# Residue swaps in a nanobody against a bacterial TPM domain

The target is a bacterial TPM domain-containing protein, possibly a single domain of it. Its binding site combines strand residues with neighbouring loops and helices.

Target sequence: MLNALANPLLVDEADLLKPDQEKALLAKLKDVSKRQKCDVVVVTVKSLEGKSAQDFADDYFDYNGYGQGKNHDGVLFLISMVERKWHISTTGYGITAFTDAGLDYLSKQFLPDLKDGDYNAAFTTYAEQCDEFLTQARKGQPYDVKKSP

Starting nanobody (VHH) sequence: QLQLQESGPGLVKPSETLSLTCTVSGGSVLDRDYIWGWIRQPPGKGLEWIGHIYYSGKTFYNPSLENRVTISVDTSKNQFSLKLSSVTAADTAVYYCARGGDVFRKDSEPDSFYRGQGTLVTVSS

This is the structural model for those sequences.
């Protein structure tokens, strides 16, 4: 079992990505997370094993020590393949940057790729959009019902 | 007018392989908009997902069963199947074949599956 502090920003337990795609996506997640001072995380799992997607994602974030700074700033995208569920967990500044309306908009950008089985495209879109959302929130203008990207 | 019909033996001996087939009519197992899978309900218990197969041919199985389960598709007969090896009395259940949508859902979104009427499989000496 890996130590929680050593867990990477990409955990592809469901084995959805090719090795070169994993490497490229991890590099992108690291770059965004460093510049934004907010962990941007992707987790794929085979099964939720009886948990809700929300509980699984929240527990995964907390137990693996994700999040930057004293407020544990982060955003984590979870998908499960048996249950075919997704959830985006937000902590610290992530809560400010990713409002409910913003997350609804964001999901519309990646859900078609998930449906088509293009997981690399879906996760790349997620990472790029998280960068944009965090940038906008740093300007004092987080995306919400009245403002969208 | 989709119909899903389970077929296979209702009695299976311990240690043998449970084998079921689902015949699809009014739809196609090749339809990219759907996934095809198996669910079971042991007596007095809730529904338990066994697994499903995606259009790509990739399968995902409940981890509690994954070492014993195979789901496959026979496109020429418009059928998909379940094999569960090394059965015990704990595998006695009503087995359903099912068609689900290929979209991922949030916790708050309804789980929408079309399932057959089910077939009881008893594991007994």
């Amino acid at each position: 079992m890996l130590n929680a502090l050593a867990n990477p920003l990409l955990v592809d337990e469901a084995d959805l990505l090719k090795p070169d795609q994993e490497k490229a996506l991890l590099a992108k997640l690291k770059d965004v997370s460093k510049r934004q001072k907010c962990d941007v995380v992707v987790v794929t799992v085979k099964s939720l094993e009886g948990k809700s997607a929300q509980d699984f994602a929240d527990d995964y974030f907390d137990y693996n020590g994700y999040g930057q700074g004293k407020n544990h700033d982060g955003v984590l995208f979870l998908i499960s393949m048996v249950e075919r569920k997704w959830h985006i967990s937000t902590t610290g500044y992530g809560i400010t940057a990713f409002t409910d309306a913003g997350l609804d908009y964001l999901s519309k950008q990646f859900l078609p790729d998930l449906k088509d089985g293009d997981y690399n495209a879906a996760f790349t879109t997620y990472a790029e959009q998280c960068d944009e959302f965090l940038t906008q929130a740093r300007k004092g203008q987080p995306y919400d019902v009245k403002k969208s990207p | 007018q989709l119909q899903l019909q389970e077929s296979g033996p209702g009695l299976v001996k311990p240690s043998e392989t449970l084998s079921l087939t689902c015949t699809v009519s009014g739809g196609s197992v090749l339809d990219r908009d759907y996934i095809w899978g198996w669910i079971r309900q042991p007596p007095g218990k809730g529904l338990e997902w066994i697994g499903h197969i995606y259009y790509s041919g990739k399968t995902f199985y409940n981890p509690s069963l994954e070492n014993r389960v195979t789901i496959s598709v026979d496109t020429s007969k418009n059928q998909f199947s379940l094999k569960l090896s090394s059965v015990t009395a704990a595998d006695t259940a009503v087995y359903y074949c099912a068609r689900g949508g290929d979209v991922f859902r949030k916790d708050s979104e309804p789980d929408s599956f079309y399932r057959g009427q089910g077939t009881l499989v008893t594991v007994s000496s």

All structures are computed, and each swap's effect is inferred from the predicted interface rather than measured. Numbering is sequential along each chain, and residues belong to the binder unless labelled as the target's.

In the starting model, CDR3 lies along target R84, K85 and W86, with R105 making backbone hydrogen bonds and F104 resting among target I79, M81, L114 and Y119. CDR2 meets target M81 and V82, while D33 in CDR1 pairs with target K115. Each round modifies the best design so far, called the parent sequence.

## Round 1

Swapping H to G at position 52 and D to Y at position 107 is predicted to impair binding severely. In the parent, H52 hydrogen-bonds to the backbone of target M81, while D107 bonds to the backbone of target A53 and Q54 and forms a salt bridge with target K85. The variant cannot be placed reliably, so losing these polar contacts is only a plausible cause.

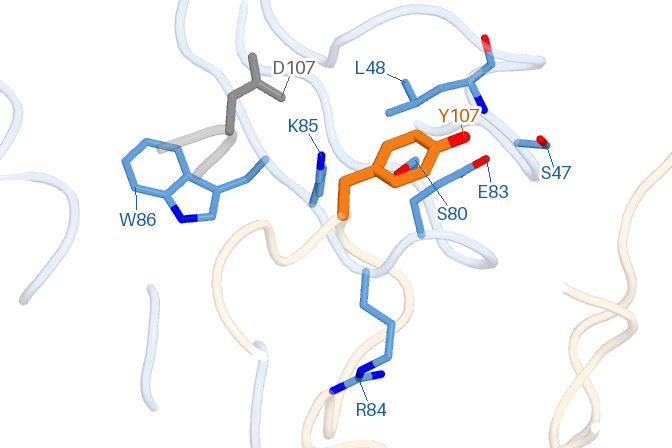
D to Y at position 107, overlaid on the parent pose, with the old side chain gray, the new one orange and target residues, including R84, K85 and W86, blue. Only one of the repeated predictions is pictured each time, with dashes for its possible hydrogen bonds; the text counts only contacts that most of the models share.

## Round 2

With I to E at position 35 and V to D at position 103, the design scores far below the parent sequence. E35 turns a packing contact with target R84 into a salt bridge, but D103 gives up valine's contact with target K115. The binder shifts and H52 loses its contacts, changes that the new charge pair apparently cannot offset.

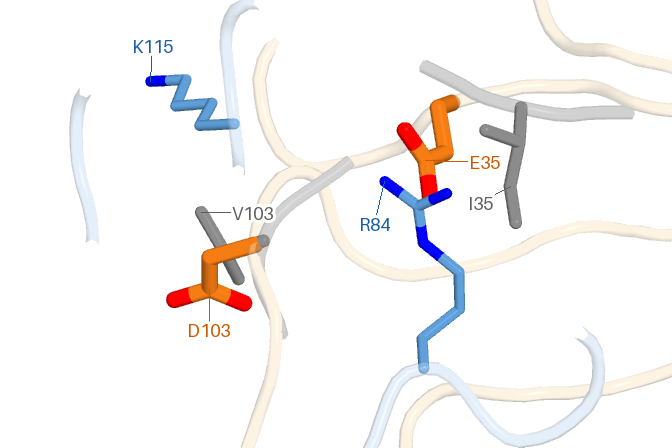
I to E at position 35 and V to D at position 103, with target R84 and K115.

## Round 3

Four swaps, Y to R at position 54, F to N at 60, D to P at 102 and K to R at 106, are predicted to destabilize the complex greatly. They remove aromatic rings from target M81 and put a restrictive proline in CDR3 beside target K115. No dependable pose emerges to distinguish their effects.

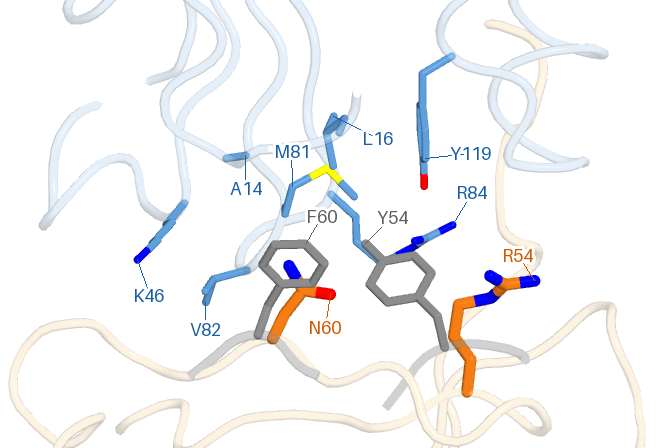
Y to R at position 54 and F to N at position 60, overlaid on the parent pose near target M81, V82 and R84.

## Round 4

Combining G to L at position 101, D to L at 102 and F to Y at 104 is predicted to impair binding. Both leucines bond to target R84 through their backbones. Y104 gains a hydrogen bond to target Y119 but leaves target I79 and M81 as the binder shifts, suggesting that a hydroxyl suits this hydrophobic patch poorly.

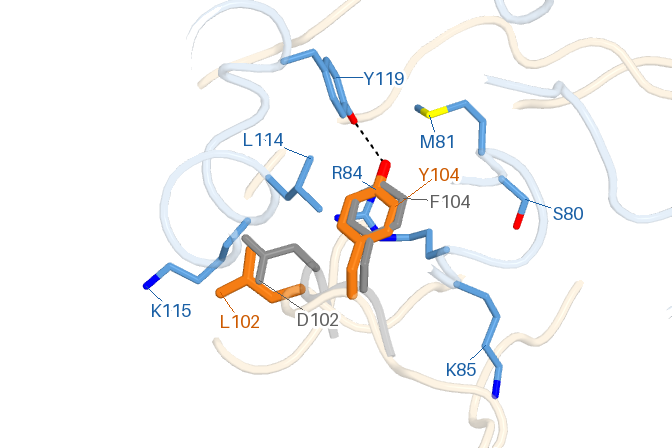
F to Y at position 104 and D to L at position 102, with target R84, L114, K115 and Y119.

## Round 5

A variant with D to A at position 102 and R to T at position 105 scores below the parent sequence. A102 still touches target K115, and T105 keeps the backbone pairing with target R84 and W86. Threonine hydrogen-bonds to target K85 instead of target E83, while D107 loses its salt bridge to that lysine and Y54 leaves target M81. These indirect losses may contribute.

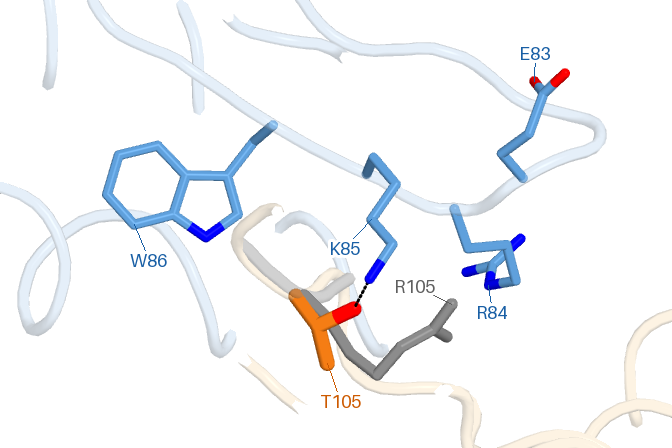
R to T at position 105, with target E83, R84, K85 and W86.

## Round 6

Swapping D to Y at position 33, H to N at 52 and Y to W at 54 leaves predicted binding essentially unchanged. N52 preserves the bond to the backbone of target M81, and W54 covers target M81 and R84 much as tyrosine does. The salt bridge to target K115 is lost, perhaps balanced by a new one between E66 and target K46. The starting design remains the parent.

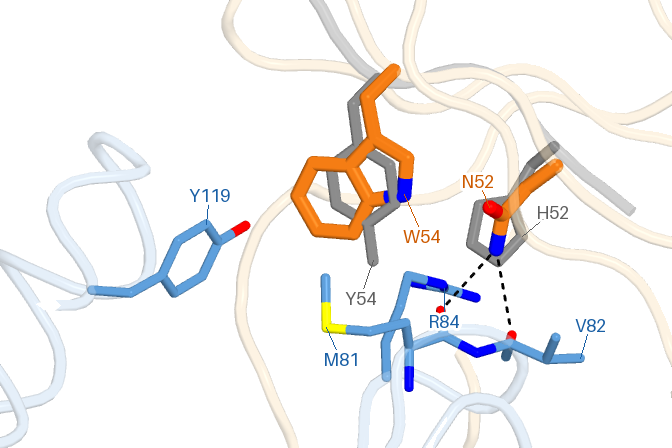
Y to W at position 54 and H to N at position 52, with target M81, V82, R84 and Y119.

## Round 7

Together, K to F at position 106 and D to S at position 107 are predicted to improve binding. F106 extends the contact with target W86 to target H87. S107 gives up aspartate's contacts but pairs its backbone with target W86, and R32 gains a salt bridge to target D116. Longer pairing along the strand may explain the gain. Both swaps are carried forward.

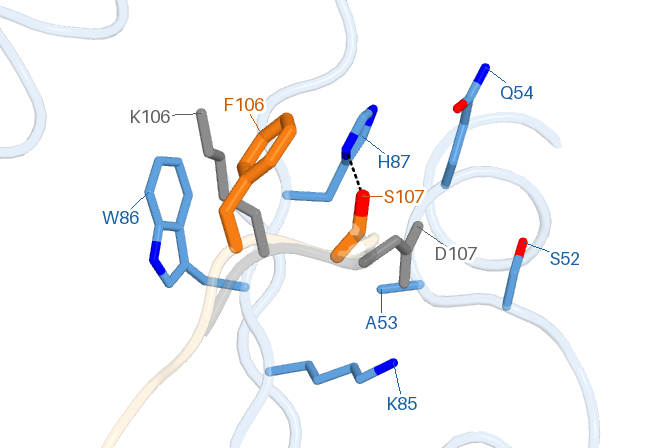
D to S at position 107 and K to F at position 106, with target A53, K85, W86 and H87.

## Round 8

With R to K at position 32 and F to L at position 60, the design scores level with the parent sequence, which is retained. K32 loses the bridge to target D116, and position 60 moves from target K46 and M81 to target D116 and G117. In this shifted pose, framework residues I39, L47 and W49 cover target M81 and V82, possibly compensating.

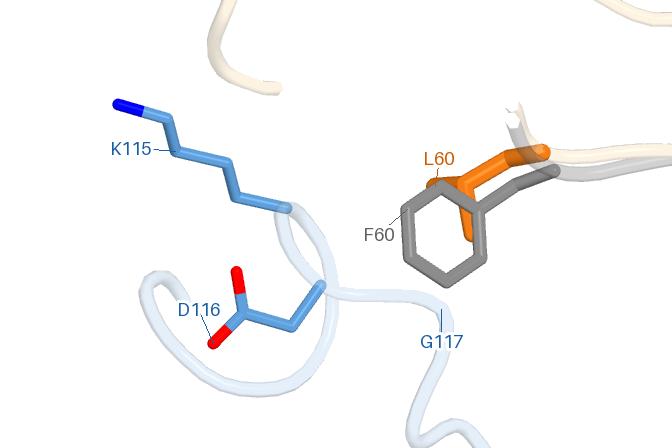
F to L at position 60 near target K115, D116 and G117, with the old binder overlaid on the new pose.

## Round 9

Swapping Y to L at position 54, F to N at 60 and R to Q at 105 is predicted to destabilize the complex markedly. L54 loses tyrosine's hold on target M81 and R84, and N60 only grazes the loop around target D116. Q105 retains backbone bonds to the strand. The binder shifts, gaining framework contacts but losing the R32 and D33 salt bridges. Round 8 tolerates a similar shift, so movement alone is an unlikely explanation.

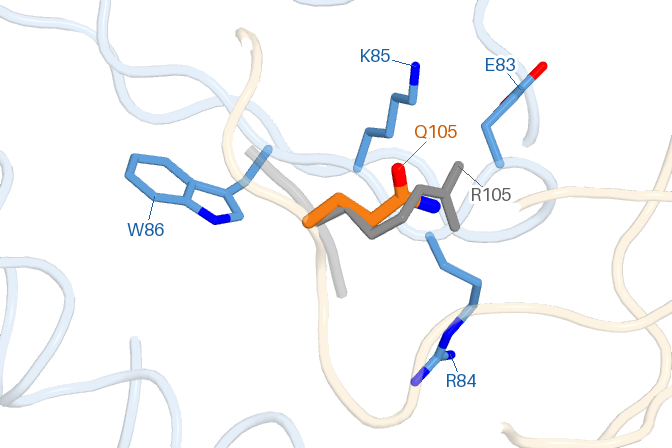
R to Q at position 105, with target E83, R84, K85 and W86.

## Round 10

The combination of H to Y at position 52, F to W at 60 and F to V at 104 scores far below the parent sequence. The binder adopts a different pose, with Y52 and W60 against target R84. V104 reaches only target L111, and is probably too small to replace the ring among target I79, M81 and L114.

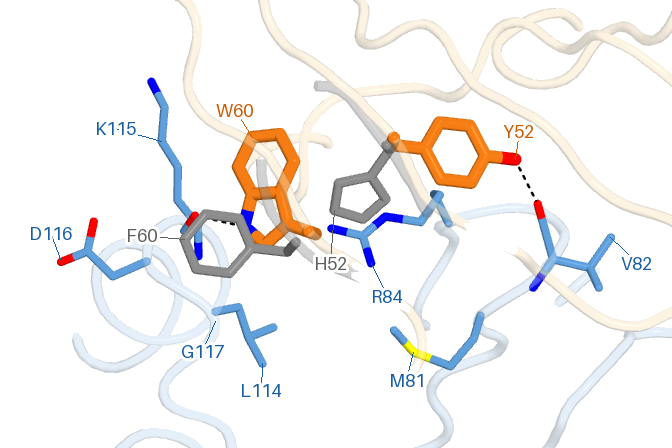
F to W at position 60 and H to Y at position 52 near target V82, R84 and K115, with the old binder overlaid on the new pose.

## Round 11

Four CDR3 swaps, V to L at position 103, F to G at 104, S to V at 107 and E to R at 109, are predicted to impair binding severely. No reliable pose results. V103 and E109 make only marginal contact in the parent, so removing the F104 ring is a likely, though unisolated, cause.

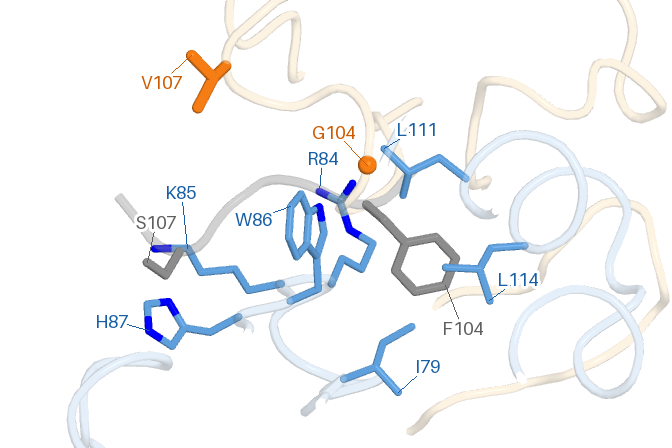
F to G at position 104 and S to V at position 107, overlaid on the parent pose near target I79, W86 and L114.

## Round 12

Changing R to M at position 32, H to Q at 52, Y to G at 54 and V to D at 103 is predicted to destabilize the complex greatly. The swaps remove the charge that pairs with target D116 and the rings lying against target R84. The variant's placement is too uncertain to show which loss matters.

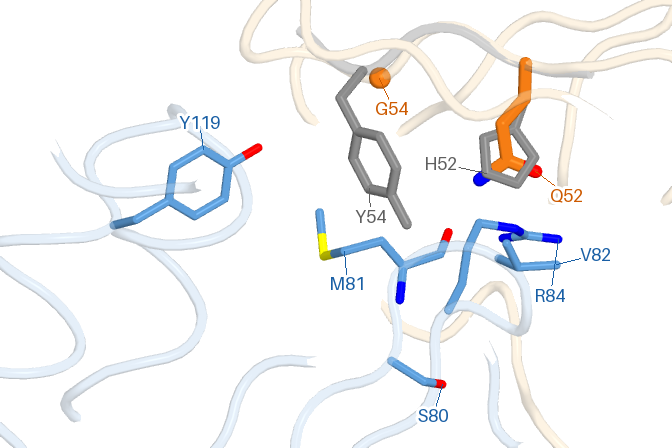
H to Q at position 52 and Y to G at position 54, overlaid on the parent pose near target M81, V82 and R84.

## Round 13

Swapping D to Y at position 102 and S to G at position 107 makes little difference to predicted binding, and neither swap is kept. Y102 still bonds to target R84, and G107 to target K85 and W86, although contact with target H87 is lost. These bonds use the binder's backbone, which may explain why such different side chains are tolerated.

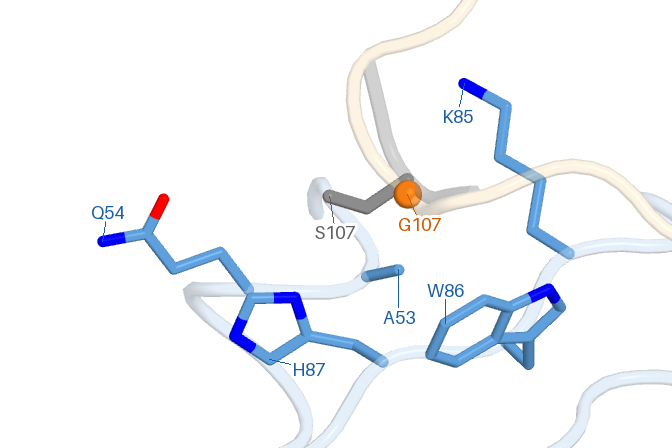
S to G at position 107, with target K85, W86 and H87.

## Round 14

A variant carrying Y to L at position 54, F to Y at 60, S to D at 107 and D to S at 111 scores far below the parent sequence. In the parent, Y54 and F60 touch target M81, S107 pairs with target W86, and D111 forms a salt bridge with target R84. Serine cannot supply that charge, but without a trustworthy pose the cause stays unresolved.

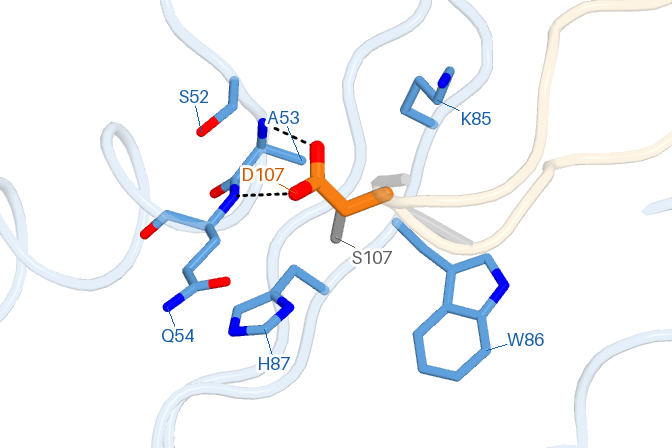
S to D at position 107, with target A53, Q54, K85 and W86.

## Round 15

Swapping F to N at position 60, R to Q at 105 and F to R at 106 is predicted to stabilize the complex. The binder shifts, trading its CDR1 salt bridges for framework packing of I39, L47 and W49 against target M81 and V82. N60 hydrogen-bonds to the backbone of target K115, and R106 stays against target W86. Q105 keeps the backbone pairing while removing a positive charge near target R84 and K85, plausibly easing repulsion.

Round 9 shares N60 and Q105, so the opposite outcomes trace to position 54, position 106 or both. All three swaps enter the parent sequence.

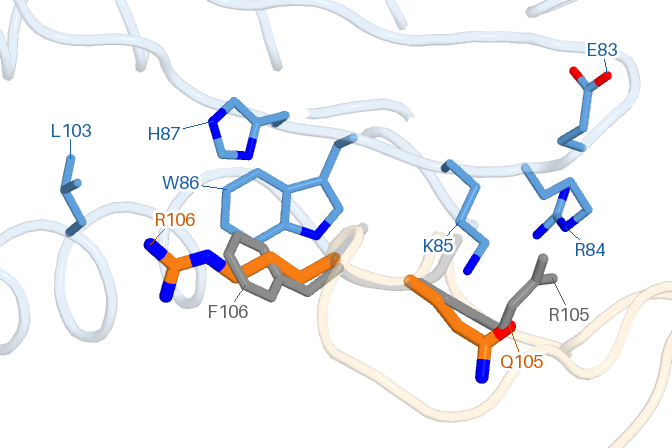
R to Q at position 105 and F to R at position 106, with target R84, K85, W86 and H87.

## Round 16

Together, H to D at position 52, G to Q at 101, F to Y at 104 and Q to Y at 105 are predicted to impair binding sharply. D52 gains a salt bridge with target R84, and both tyrosines preserve most earlier contacts. However, positions 101 and 102 lose their backbone bonds to target R84, and F113 leaves target V82, suggesting that CDR3 sits less well.

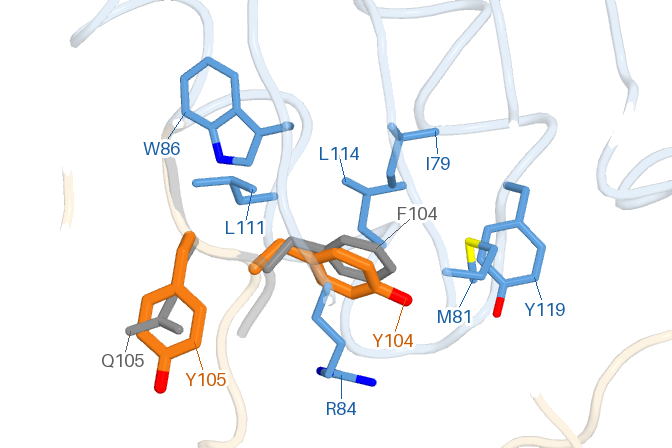
F to Y at position 104 and Q to Y at position 105, with target I79, M81, R84 and W86.

## Round 17

With L to I at position 30 and Y to L at position 54, the design scores about the same as the parent sequence and is not adopted. Position 30 has no lasting target contact in either form. L54 still touches target K115 but cannot reproduce tyrosine's hydrogen bond, a loss perhaps offset by K58 bonding to the backbone of target D116.

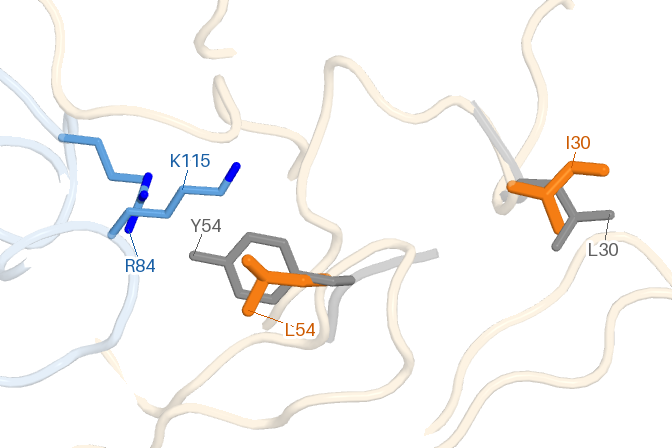
Y to L at position 54 and L to I at position 30, with target R84 and K115.

## Round 18

Swapping Y to N at position 54, K to N at 58, S to D at 107 and E to D at 109 is predicted to improve binding. N54 and N58 let go of target K115 and D116, and D109 makes no persistent contact. D107 exchanges serine's bonds to target W86 and H87 for a salt bridge with target K85 and bonds to the backbone of target A53 and Q54.

Aspartate suits exposed backbone amides at the start of a helix, making D107 a plausible contributor. Any advantage seems to depend on context, since round 7 improves while removing it and round 14 declines while restoring it. All four swaps are kept.

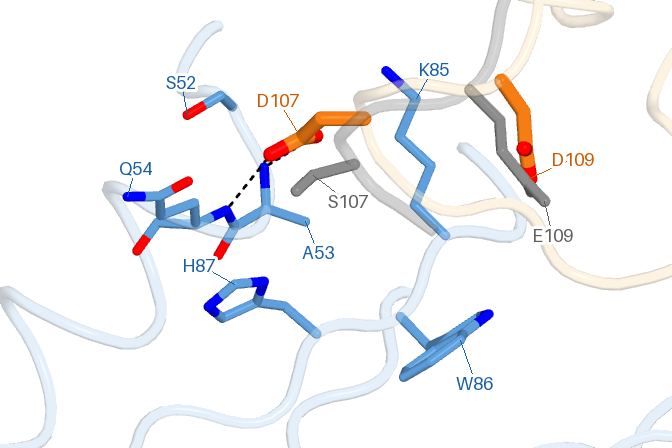
S to D at position 107 and E to D at position 109, with target S52, A53, Q54 and K85.

## The final design and what the target favors

The round 18 design is the best overall, scoring far above the start with a confidently predicted interface. It carries N54, N58, N60, Q105, R106 and D109, and position 107 has returned to aspartate.

Final sequence: QLQLQESGPGLVKPSETLSLTCTVSGGSVLDRDYIWGWIRQPPGKGLEWIGHINYSGNTNYNPSLENRVTISVDTSKNQFSLKLSSVTAADTAVYYCARGGDVFQRDSDPDSFYRGQGTLVTVSS

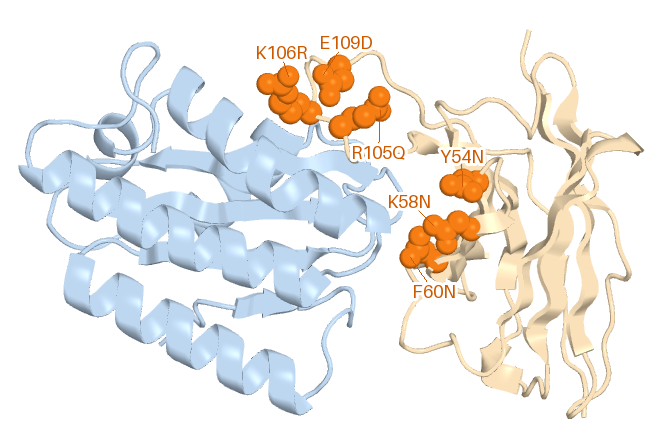
The whole final complex, with the target pale blue, the binder pale orange and side chains that differ from the start as orange spheres.

The predictions favor a CDR3 that pairs its backbone with target R84 and W86 through positions 101, 102 and 105. Neutral glutamine serves at 105, beside the target's positive charges. Phenylalanine is favored at 104, against target I79, M81 and L114: every variant with tyrosine, valine or glycine there scores lower, although each also carries other swaps.

Around this core, the best model places hydrophobic V103 on target L111 and matches charges, pairing D102 with target K115, R106 with target D104, and D107 with target K85. Small serine or glycine also serves at 107 in an earlier background. Hydrophobic I39, L47, W49 and F113 cover the loop at target M81 and V82, and I35 rests on target R84. In this pose, CDR2 makes little contact and accepts small polar residues.

The predictions argue against replacing the F104 ring, putting aspartate at 103 or disturbing the backbone pairing. They also give no support to adding acids at 35 or 52 to reach target R84: the salt bridges form, but the variants containing them lose other contacts and score far below their parents.